The starting design is a 118-residue nanobody directed at an RES family NAD+ phosphorylase from Betaproteobacteria. All structures and binding effects described here are computed predictions, not measurements.

Target sequence: MTAGKAPGITVWRIAKHTPEFSADDLSGGGAKKTGGRWNSKGRSVLYASASIALATLETLAHLGDSIAVRNAFLVRIDIALAVWERRSRLTPADLDPAWLAEPAGSATIAQGDRWLDSAVAAVLEVPSAIVPEESDLLINPAHADVRLIRASVARRFIYDPRP

Starting nanobody, numbered sequentially rather than by an antibody scheme: QVQLVESGGGLVQPGGSLRLSCAASGFTFSDYAMNWYRQVPGQGLEWVTSIPSDGTTYYADSVKGRFTVSRDNPKSTVSLQMNSLKPEDTGVYYCMALHQKRIGNDHWGQGTQVTVSS

Here is the predicted structure of the unmutated complex.
């Protein structure tokens, strides 16, 4: 059976249920609490990846302990086509050469914060710090178009680190 | 050359009003979200308000209900009406343009001083 739906783009996230936030939460409260490469603490944003494989790599890169990946879920995020077409983009050519720094440098944080403040779009496509030829996505929960974005738990995330 | 030139700042008493204007040139104005930021003495740069090209308005909680942003795309201007001004609104107000599709370069004005003092 093929499920029919409106035209759109699917992006992916791996997340846990926590006491504060469900795995499919769209509020961006987790990133608000911790900050990230593209946002300072205190600004709500949701991070996602263009593919399941990239979401997996992003998760493993932030968690050195494979046990920490247990009890995580693959989250499907469906973005209406019109919202996707209005997205903002950054490419590596648009970035400060030091944008890959660890911990994240002030330039990417400032760019993300201004994008969030400006509310130009619900979605920002950025290069992945891990695979710069591929994209991560930022979702601005304060943007009106977020009502056309849906998140759902697709399945438990299963990763076996034993080759 | 891209230019953003703010005007309309000045000295005003608490409870007063000012209207700031930002004239833009050197880029396609309708492709940009327009923003106001302020540098408050003793504090960092603070976001005040935004108006994307579709005209939707967004405000910081500290100014909501007192400030009104508007834009005139044919004239390439953005305006900020500031009412019920308080001493804590004192600062340098900057206009900033952010491209809606390709956000690699922000354009900033040089700022206009607003002083709210009795």
């Amino acid at each position: 059976m093929t499920a029919g739906k409106a035209p759109g783009i699917t992006v992916w996230r791996i997340a846990k249920h926590t006491p504060e936030f469900s795995a499919d939460d769209l509020s961006g409260g987790g990133a608000k609490k911790t900050g990230g490469r593209w946002n300072s603490k205190g600004r709500s944003v949701l991070y996602a990846s263009a593919s399941i494989a990239l979401a997996t790599l992003e998760t493993l890169a932030h968690l050195g302990d494979s046990i920490a990946v247990r009890n995580a879920f693959l989250v499907r995020i469906d973005i209406a086509l019109a919202v996707w077409e209005r997205r903002s983009r950054l490419t590596p050519a648009d970035l400060d050469p030091a944008w890959l720094a660890e911990p994240a440098g002030s330039a990417t944080i400032a760019q993300g914060d201004r994008w969030l403040d400006s509310a130009v779009a619900a979605v920002l496509e950025v290069p992945s710090a891990i695979v710069p030829e591929e994209s991560d996505l930022l979702i601005n929960p304060a943007h009106a178009d977020v009502r056309l974005i849906r998140a759902s738990v697709a399945r438990r995330f299963i990763y076996d680190p034993r080759p | 050359q891209v230019q953003l030139v703010e005007s309309g700042g000045g000295l005003v008493q608490p409870g007063g009003s000012l209207r700031l204007s930002c004239a833009a040139s050197g880029f396609t104005f309708s492709d940009y979200a327009m923003n106001w930021y302020r540098q408050v003495p003793g504090q960092g740069l603070e976001w005040v308000t935004s108006i994307p090209s579709d005209g939707t308005t967004y405000y910081a909680d500290s100014v909501k209900g007192r400030f009104t942003v508007s834009r005139d795309n044919p004239k390439s201007t953005v305006s900020l009406q500031m009412n019920s001004l308080k001493p804590e609104d004192t600062g340098v107000y900057y206009c900033m343009a952010l491209h809606q599709k390709r956000i690699g370069n922000d354009h900033w004005g040089q700022g206009t001083q607003v002083t709210v003092s009795s």

The nanobody's framework and binding loops (CDRs) cradle a target helix running through Arg114, Asp117 and Ser118, along with the loop residues Ala119 and Val120. CDR3 also pairs its backbone with the target's Ser88 and Arg89. Each round alters the working design, the best nanobody so far, and is judged against it.

Problem: Estimate whether lysine 101 to arginine improves, impairs, or maintains binding.

Solution: Likely maintains it, by prediction. Both CDR3 residues hydrogen-bond to the backbone of target Glu85, lean on Arg86 and pair with Arg89. One long, positive side chain stands in for another, and the working design is unchanged.

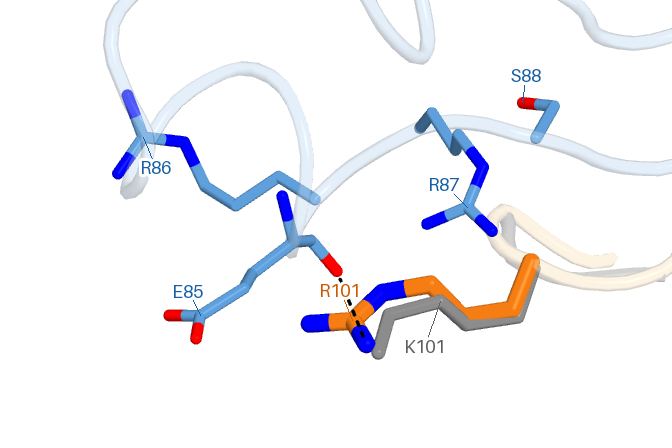
Lysine 101 to arginine, with the old side chain gray, the new one orange, and target Glu85 to Ser88 blue. Dashes in these pictures mark polar contacts in a single prediction; some don't hold up in repeat predictions, and the text doesn't count them.

Problem: If glutamine 100 to arginine were made, would you expect a stronger or weaker binder?

Solution: Weaker, as modelled. This CDR3 position keeps its backbone bond to target Ser88 but leaves Val120, perhaps because a charged group suits that nonpolar surface poorly. The binder's Asn35 also loses its hydrogen bond to target Ser118. Glutamine stays.

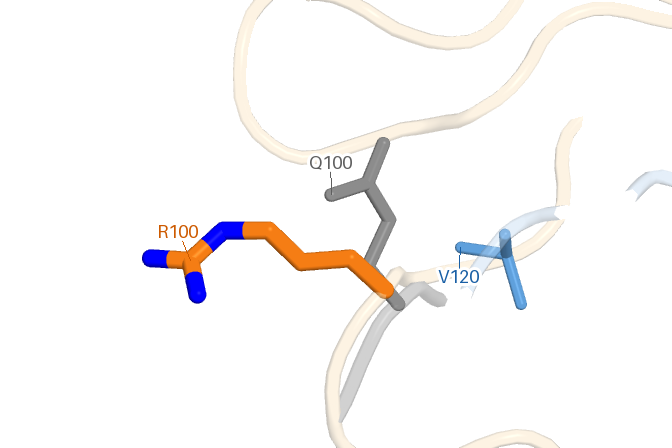
Glutamine 100 to arginine, near target Val120.

Problem: Evaluate proline 52 to leucine: better binder, worse binder, or equivalent?

Solution: A better binder is predicted. In CDR2, proline rests on target Ala119, whereas leucine reaches Val120. That hydrophobic pairing seems to outweigh lost contacts, including the bond from binder Ser50 to the backbone of target Asp117. Leu52 joins the working design.

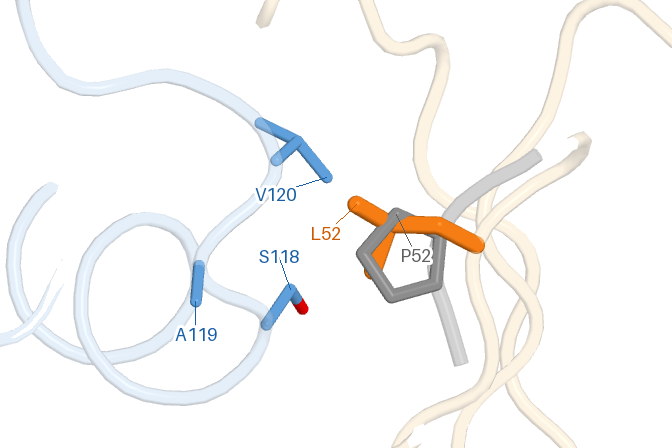
Proline 52 to leucine, beside target Ser118, Ala119 and Val120.

Problem: Is glycine 104 to tyrosine, with aspartate 106 to glycine, harmful or helpful?

Solution: Very harmful, the prediction suggests. The new CDR3 tyrosine meets target Asp94, but Gly106 gives up the salt bridge to target Arg114. Binder Ile103 also loses its backbone bond with target Arg89. Either substitution could be responsible, and both are dropped.

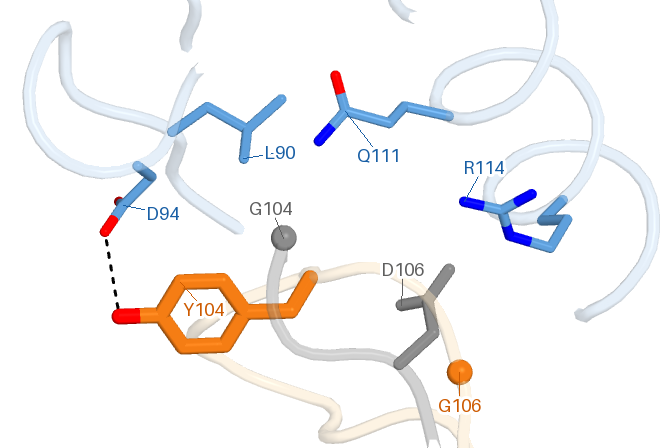
Glycine 104 to tyrosine and aspartate 106 to glycine, with target Leu90, Asp94, Gln111 and Arg114.

Problem: Estimate whether asparagine 105 to tyrosine improves, impairs, or maintains binding.

Solution: Likely impairs it, in the model. This CDR3 asparagine only grazes target Asp94, and tyrosine finds no lasting partner. The contacts do not explain the decline. Asparagine stays.

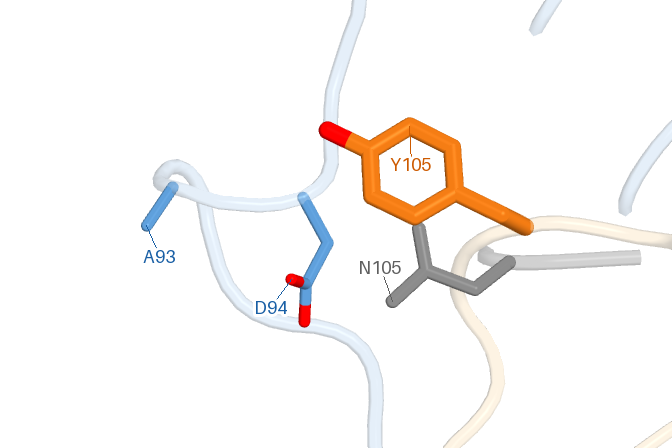
Asparagine 105 to tyrosine, near target Ala93 and Asp94.

Problem: If lysine 101 to arginine and aspartate 106 to glutamate were made together, would you expect a stronger or weaker binder?

Solution: Stronger, by prediction. Arg101 lies against target Arg86 and bonds to its backbone, where lysine bonded to that of Glu85. The longer Glu106 keeps the salt bridge to target Arg114 and also nestles against it. Arginine alone made little difference earlier, which points tentatively to glutamate. Both enter the working design.

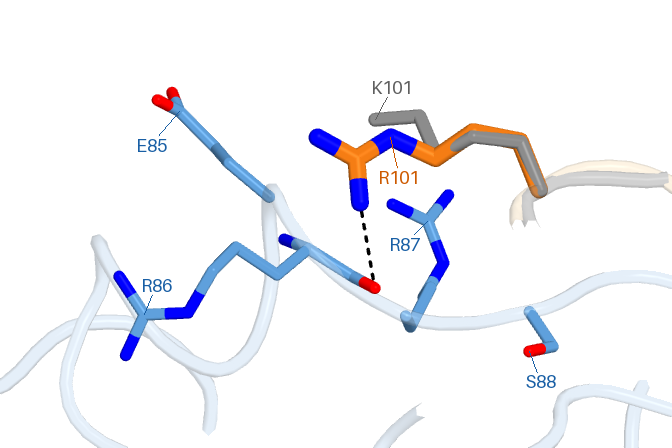
Lysine 101 to arginine, beside target Glu85 to Ser88.

Problem: Evaluate leucine 52 to phenylalanine: better binder, worse binder, or equivalent?

Solution: A far worse binder is predicted. Leucine sits against target Val120, but with phenylalanine no reliable binding arrangement emerges. The rigid ring may be too bulky here. Leucine stays.

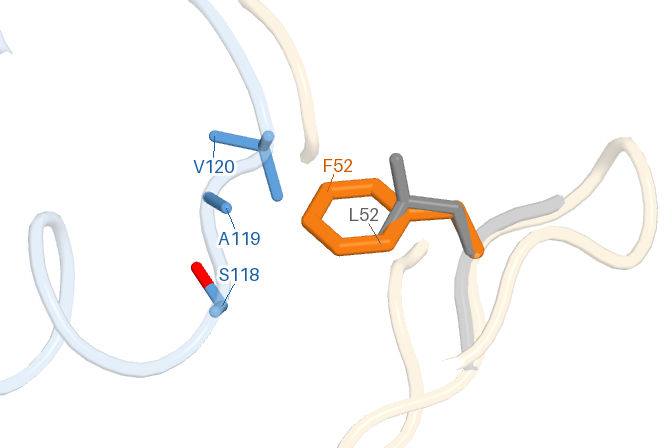
Leucine 52 to phenylalanine, laid onto the earlier design's pose near target Ser118, Ala119 and Val120.

Problem: Is arginine 101 to tyrosine, with glycine 104 to tyrosine, harmful or helpful?

Solution: Very harmful, as computed. Tyr101 still touches target Arg86 but no longer bonds to its backbone. Tyr104 reaches target Asp94, and binder Ile103 again loses its backbone bond with target Arg89. Replacing the flexible glycine may distort CDR3, though the pair prevents assigning blame. Neither is kept.

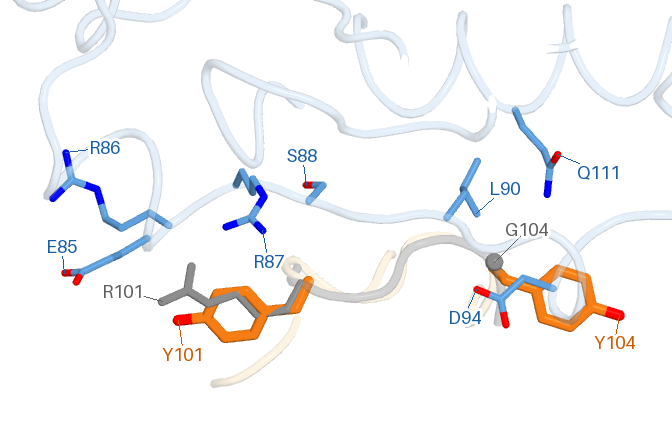
Arginine 101 to tyrosine and glycine 104 to tyrosine, with target Glu85 to Ser88, Leu90, Asp94 and Gln111.

Problem: Estimate whether leucine 52 to glutamate, with isoleucine 103 to leucine, improves, impairs, or maintains binding.

Solution: Likely impairs it severely, by prediction. Glu52 leaves target Val120 and merely brushes Ala119 and His143, while binder Tyr37 loses its bond to target Asp117. Leu103 preserves isoleucine's contacts, so the charge at 52 is the likelier cause, though it is not isolated. Both are dropped.

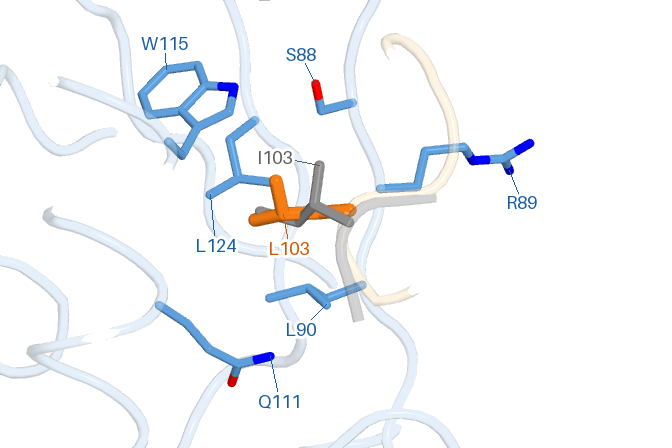
Isoleucine 103 to leucine, among target residues including Leu90, Trp115 and Leu124.

Problem: If leucine 52 to tryptophan were made, would you expect a stronger or weaker binder?

Solution: Much weaker, as modelled. Leucine's fit against target Val120 gives way to an uncertain placement of the whole nanobody. Together with phenylalanine, this suggests a size limit at 52. Leucine stays.

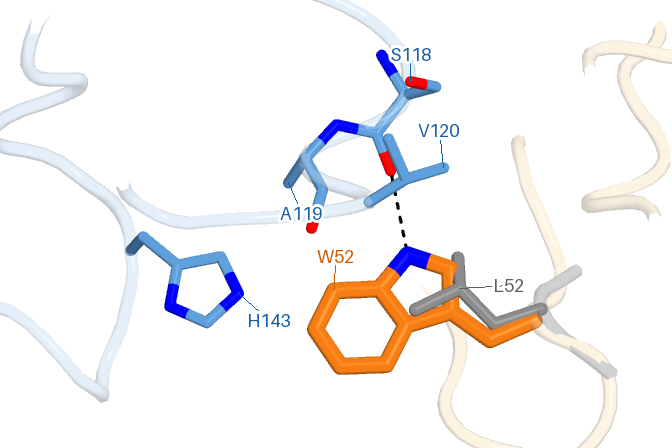
Leucine 52 to tryptophan, near target Ser118, Ala119, Val120 and His143.

Problem: Evaluate isoleucine 103 to lysine: better binder, worse binder, or equivalent?

Solution: A far worse binder is predicted. Isoleucine tucks against target Leu90, Trp115 and Leu124, while the lysine variant yields no trustworthy complex. Burying a charge in this hydrophobic patch is probably costly. Isoleucine stays.

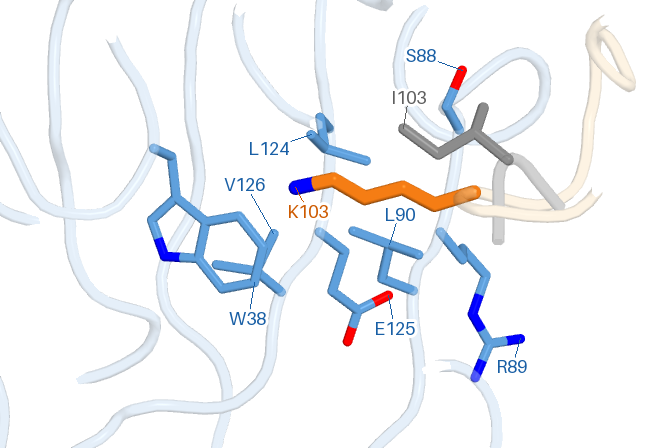
Isoleucine 103 to lysine, laid onto the earlier design's pose among target residues including Trp38, Leu90 and Leu124.

Problem: Is alanine 33 to phenylalanine harmful or helpful?

Solution: Very harmful, the model suggests. This CDR1 alanine only skims target Val120, yet phenylalanine leaves the nanobody without a dependable placement. A light contact need not mean there is room for a ring. Alanine stays.

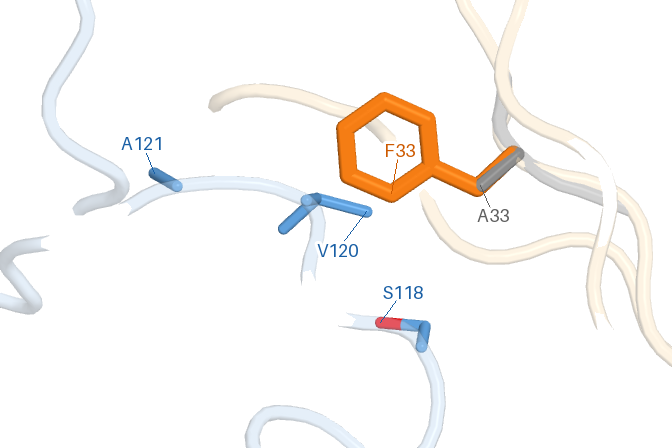
Alanine 33 to phenylalanine, laid onto the earlier design's pose near target Ser118, Val120 and Ala121.

Problem: Estimate whether glutamate 106 to aspartate improves, impairs, or maintains binding.

Solution: Likely impairs it, by prediction. Aspartate retains the salt bridge to target Arg114 but loses the snug contact alongside it. This reversal isolates glutamate's contribution and suggests that length matters as well as charge. Glutamate stays.

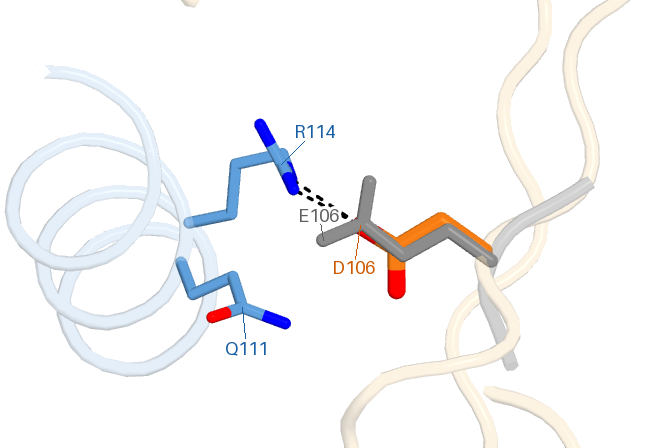
Glutamate 106 to aspartate, beside target Gln111 and Arg114.

Problem: If leucine 52 to phenylalanine and leucine 98 to phenylalanine were made together, would you expect a stronger or weaker binder?

Solution: Much weaker, as computed. Leu52 meets target Val120, and Leu98 in CDR3 lightly borders Arg114, Trp115, Ser118 and Val120. With both rings, no credible complex emerges. Phe52 did this alone, so little is learned about position 98. Both leucines stay.

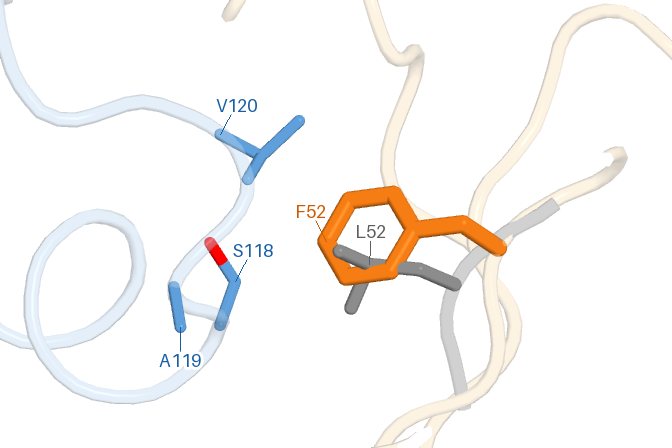
Leucine 52 to phenylalanine, beside target Ser118, Ala119 and Val120.

Problem: Evaluate serine 50 to threonine, with glycine 104 to asparagine: better binder, worse binder, or equivalent?

Solution: A worse binder is predicted. Thr50 in CDR2 touches target Ser118 as serine does, and Asn104 gains contact with target Leu90 and a hydrogen bond to Asp94. However, binder Met96 and Trp108 leave target Arg114, and binder Ile103 loses its backbone bond with target Arg89. The new contacts seem not to repay these losses, and the pair is dropped.

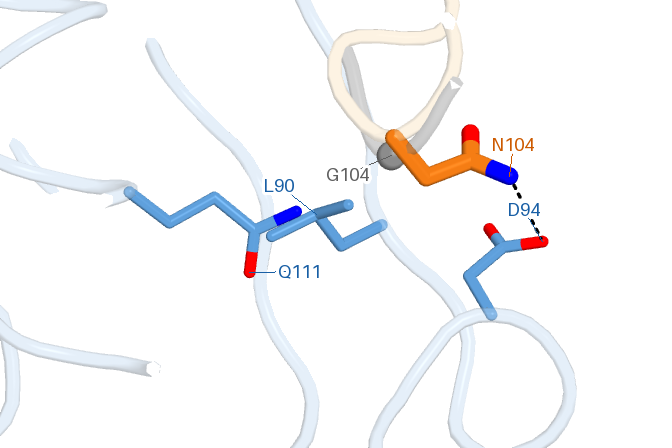
Glycine 104 to asparagine, near target Leu90, Asp94 and Gln111.

Problem: Is tyrosine 58 to arginine harmful or helpful?

Solution: Helpful, the prediction suggests. This CDR2 arginine keeps tyrosine's contact with target Ala119 and adds hydrogen bonds to the backbone of Leu116 and Asp117. Those residues lie near the helix's end, where exposed carbonyls plausibly welcome a positive hydrogen-bond donor. Arg58 joins the working design.

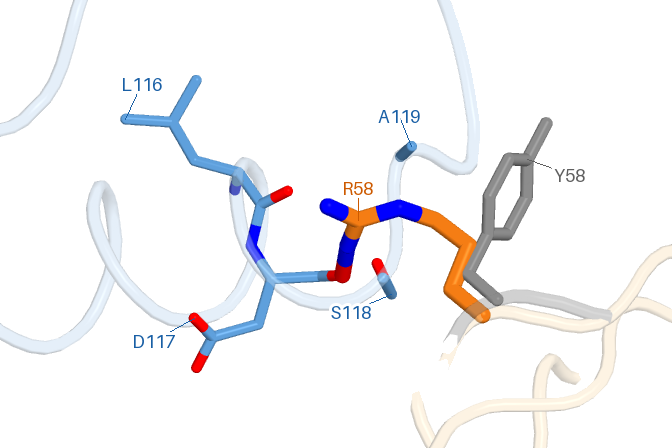
Tyrosine 58 to arginine, beside target Leu116 to Ala119.

Problem: Estimate whether serine 50 to isoleucine, with arginine 101 to asparagine, improves, impairs, or maintains binding.

Solution: Likely impairs it greatly, as modelled. Ile50 still touches target Ser118, but the shorter Asn101 loses target Glu85 and Arg86, keeping only the pairing with Arg89. Binder Tyr37 and Arg58 also lose bonds to target Asp117 and Leu116, respectively. Crowding at 50 or lost reach at 101 could be responsible. Neither is kept.

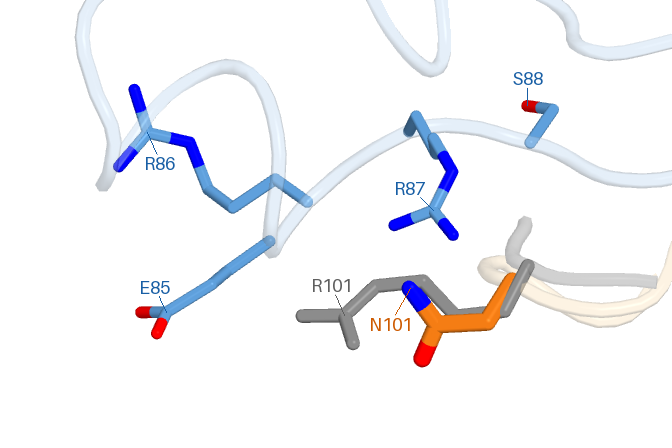
Arginine 101 to asparagine, near target Glu85 to Ser88.

The best design overall carries proline 52 to leucine, tyrosine 58 to arginine, lysine 101 to arginine and aspartate 106 to glutamate. It is predicted to bind far better than the start, with a confidently modelled interface.

Final nanobody: QVQLVESGGGLVQPGGSLRLSCAASGFTFSDYAMNWYRQVPGQGLEWVTSILSDGTTRYADSVKGRFTVSRDNPKSTVSLQMNSLKPEDTGVYYCMALHQRRIGNEHWGQGTQVTVSS

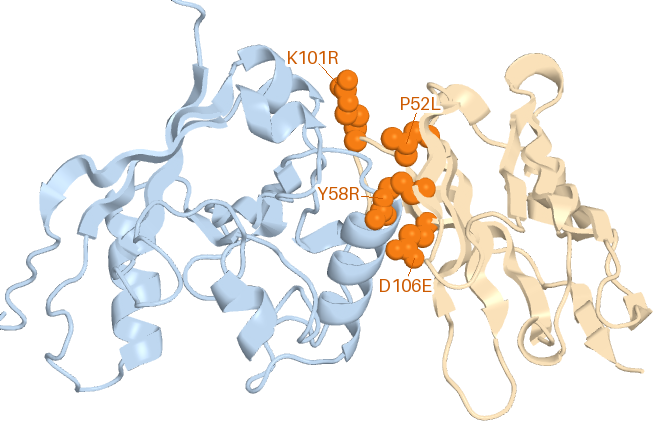
The final complex, with the target pale blue, the binder pale orange, and side chains that differ from the start as orange spheres.

Against this target, the predictions favor medium-sized hydrophobic residues at two binder positions: Leu52 against target Val120, and Ile103 against target Leu90, Trp115 and Leu124. Along the target helix, they favor Glu106 opposite Arg114 and Arg58 reaching the backbone of Leu116 and Asp117, supported by binder Tyr37, Trp47, Ser50, Met96 and Trp108. They also favor keeping Gln100 and a long, positive residue at 101, where CDR3 pairs with the target's backbone.

They disfavor aromatic rings at binder positions 33, 52 and 105, arginine at 100, lysine at 103 and, less certainly, glutamate at 52. Gly104 looks worth keeping: although it is never changed alone, every variant replacing it loses the backbone bond between binder Ile103 and target Arg89 and is predicted to bind worse.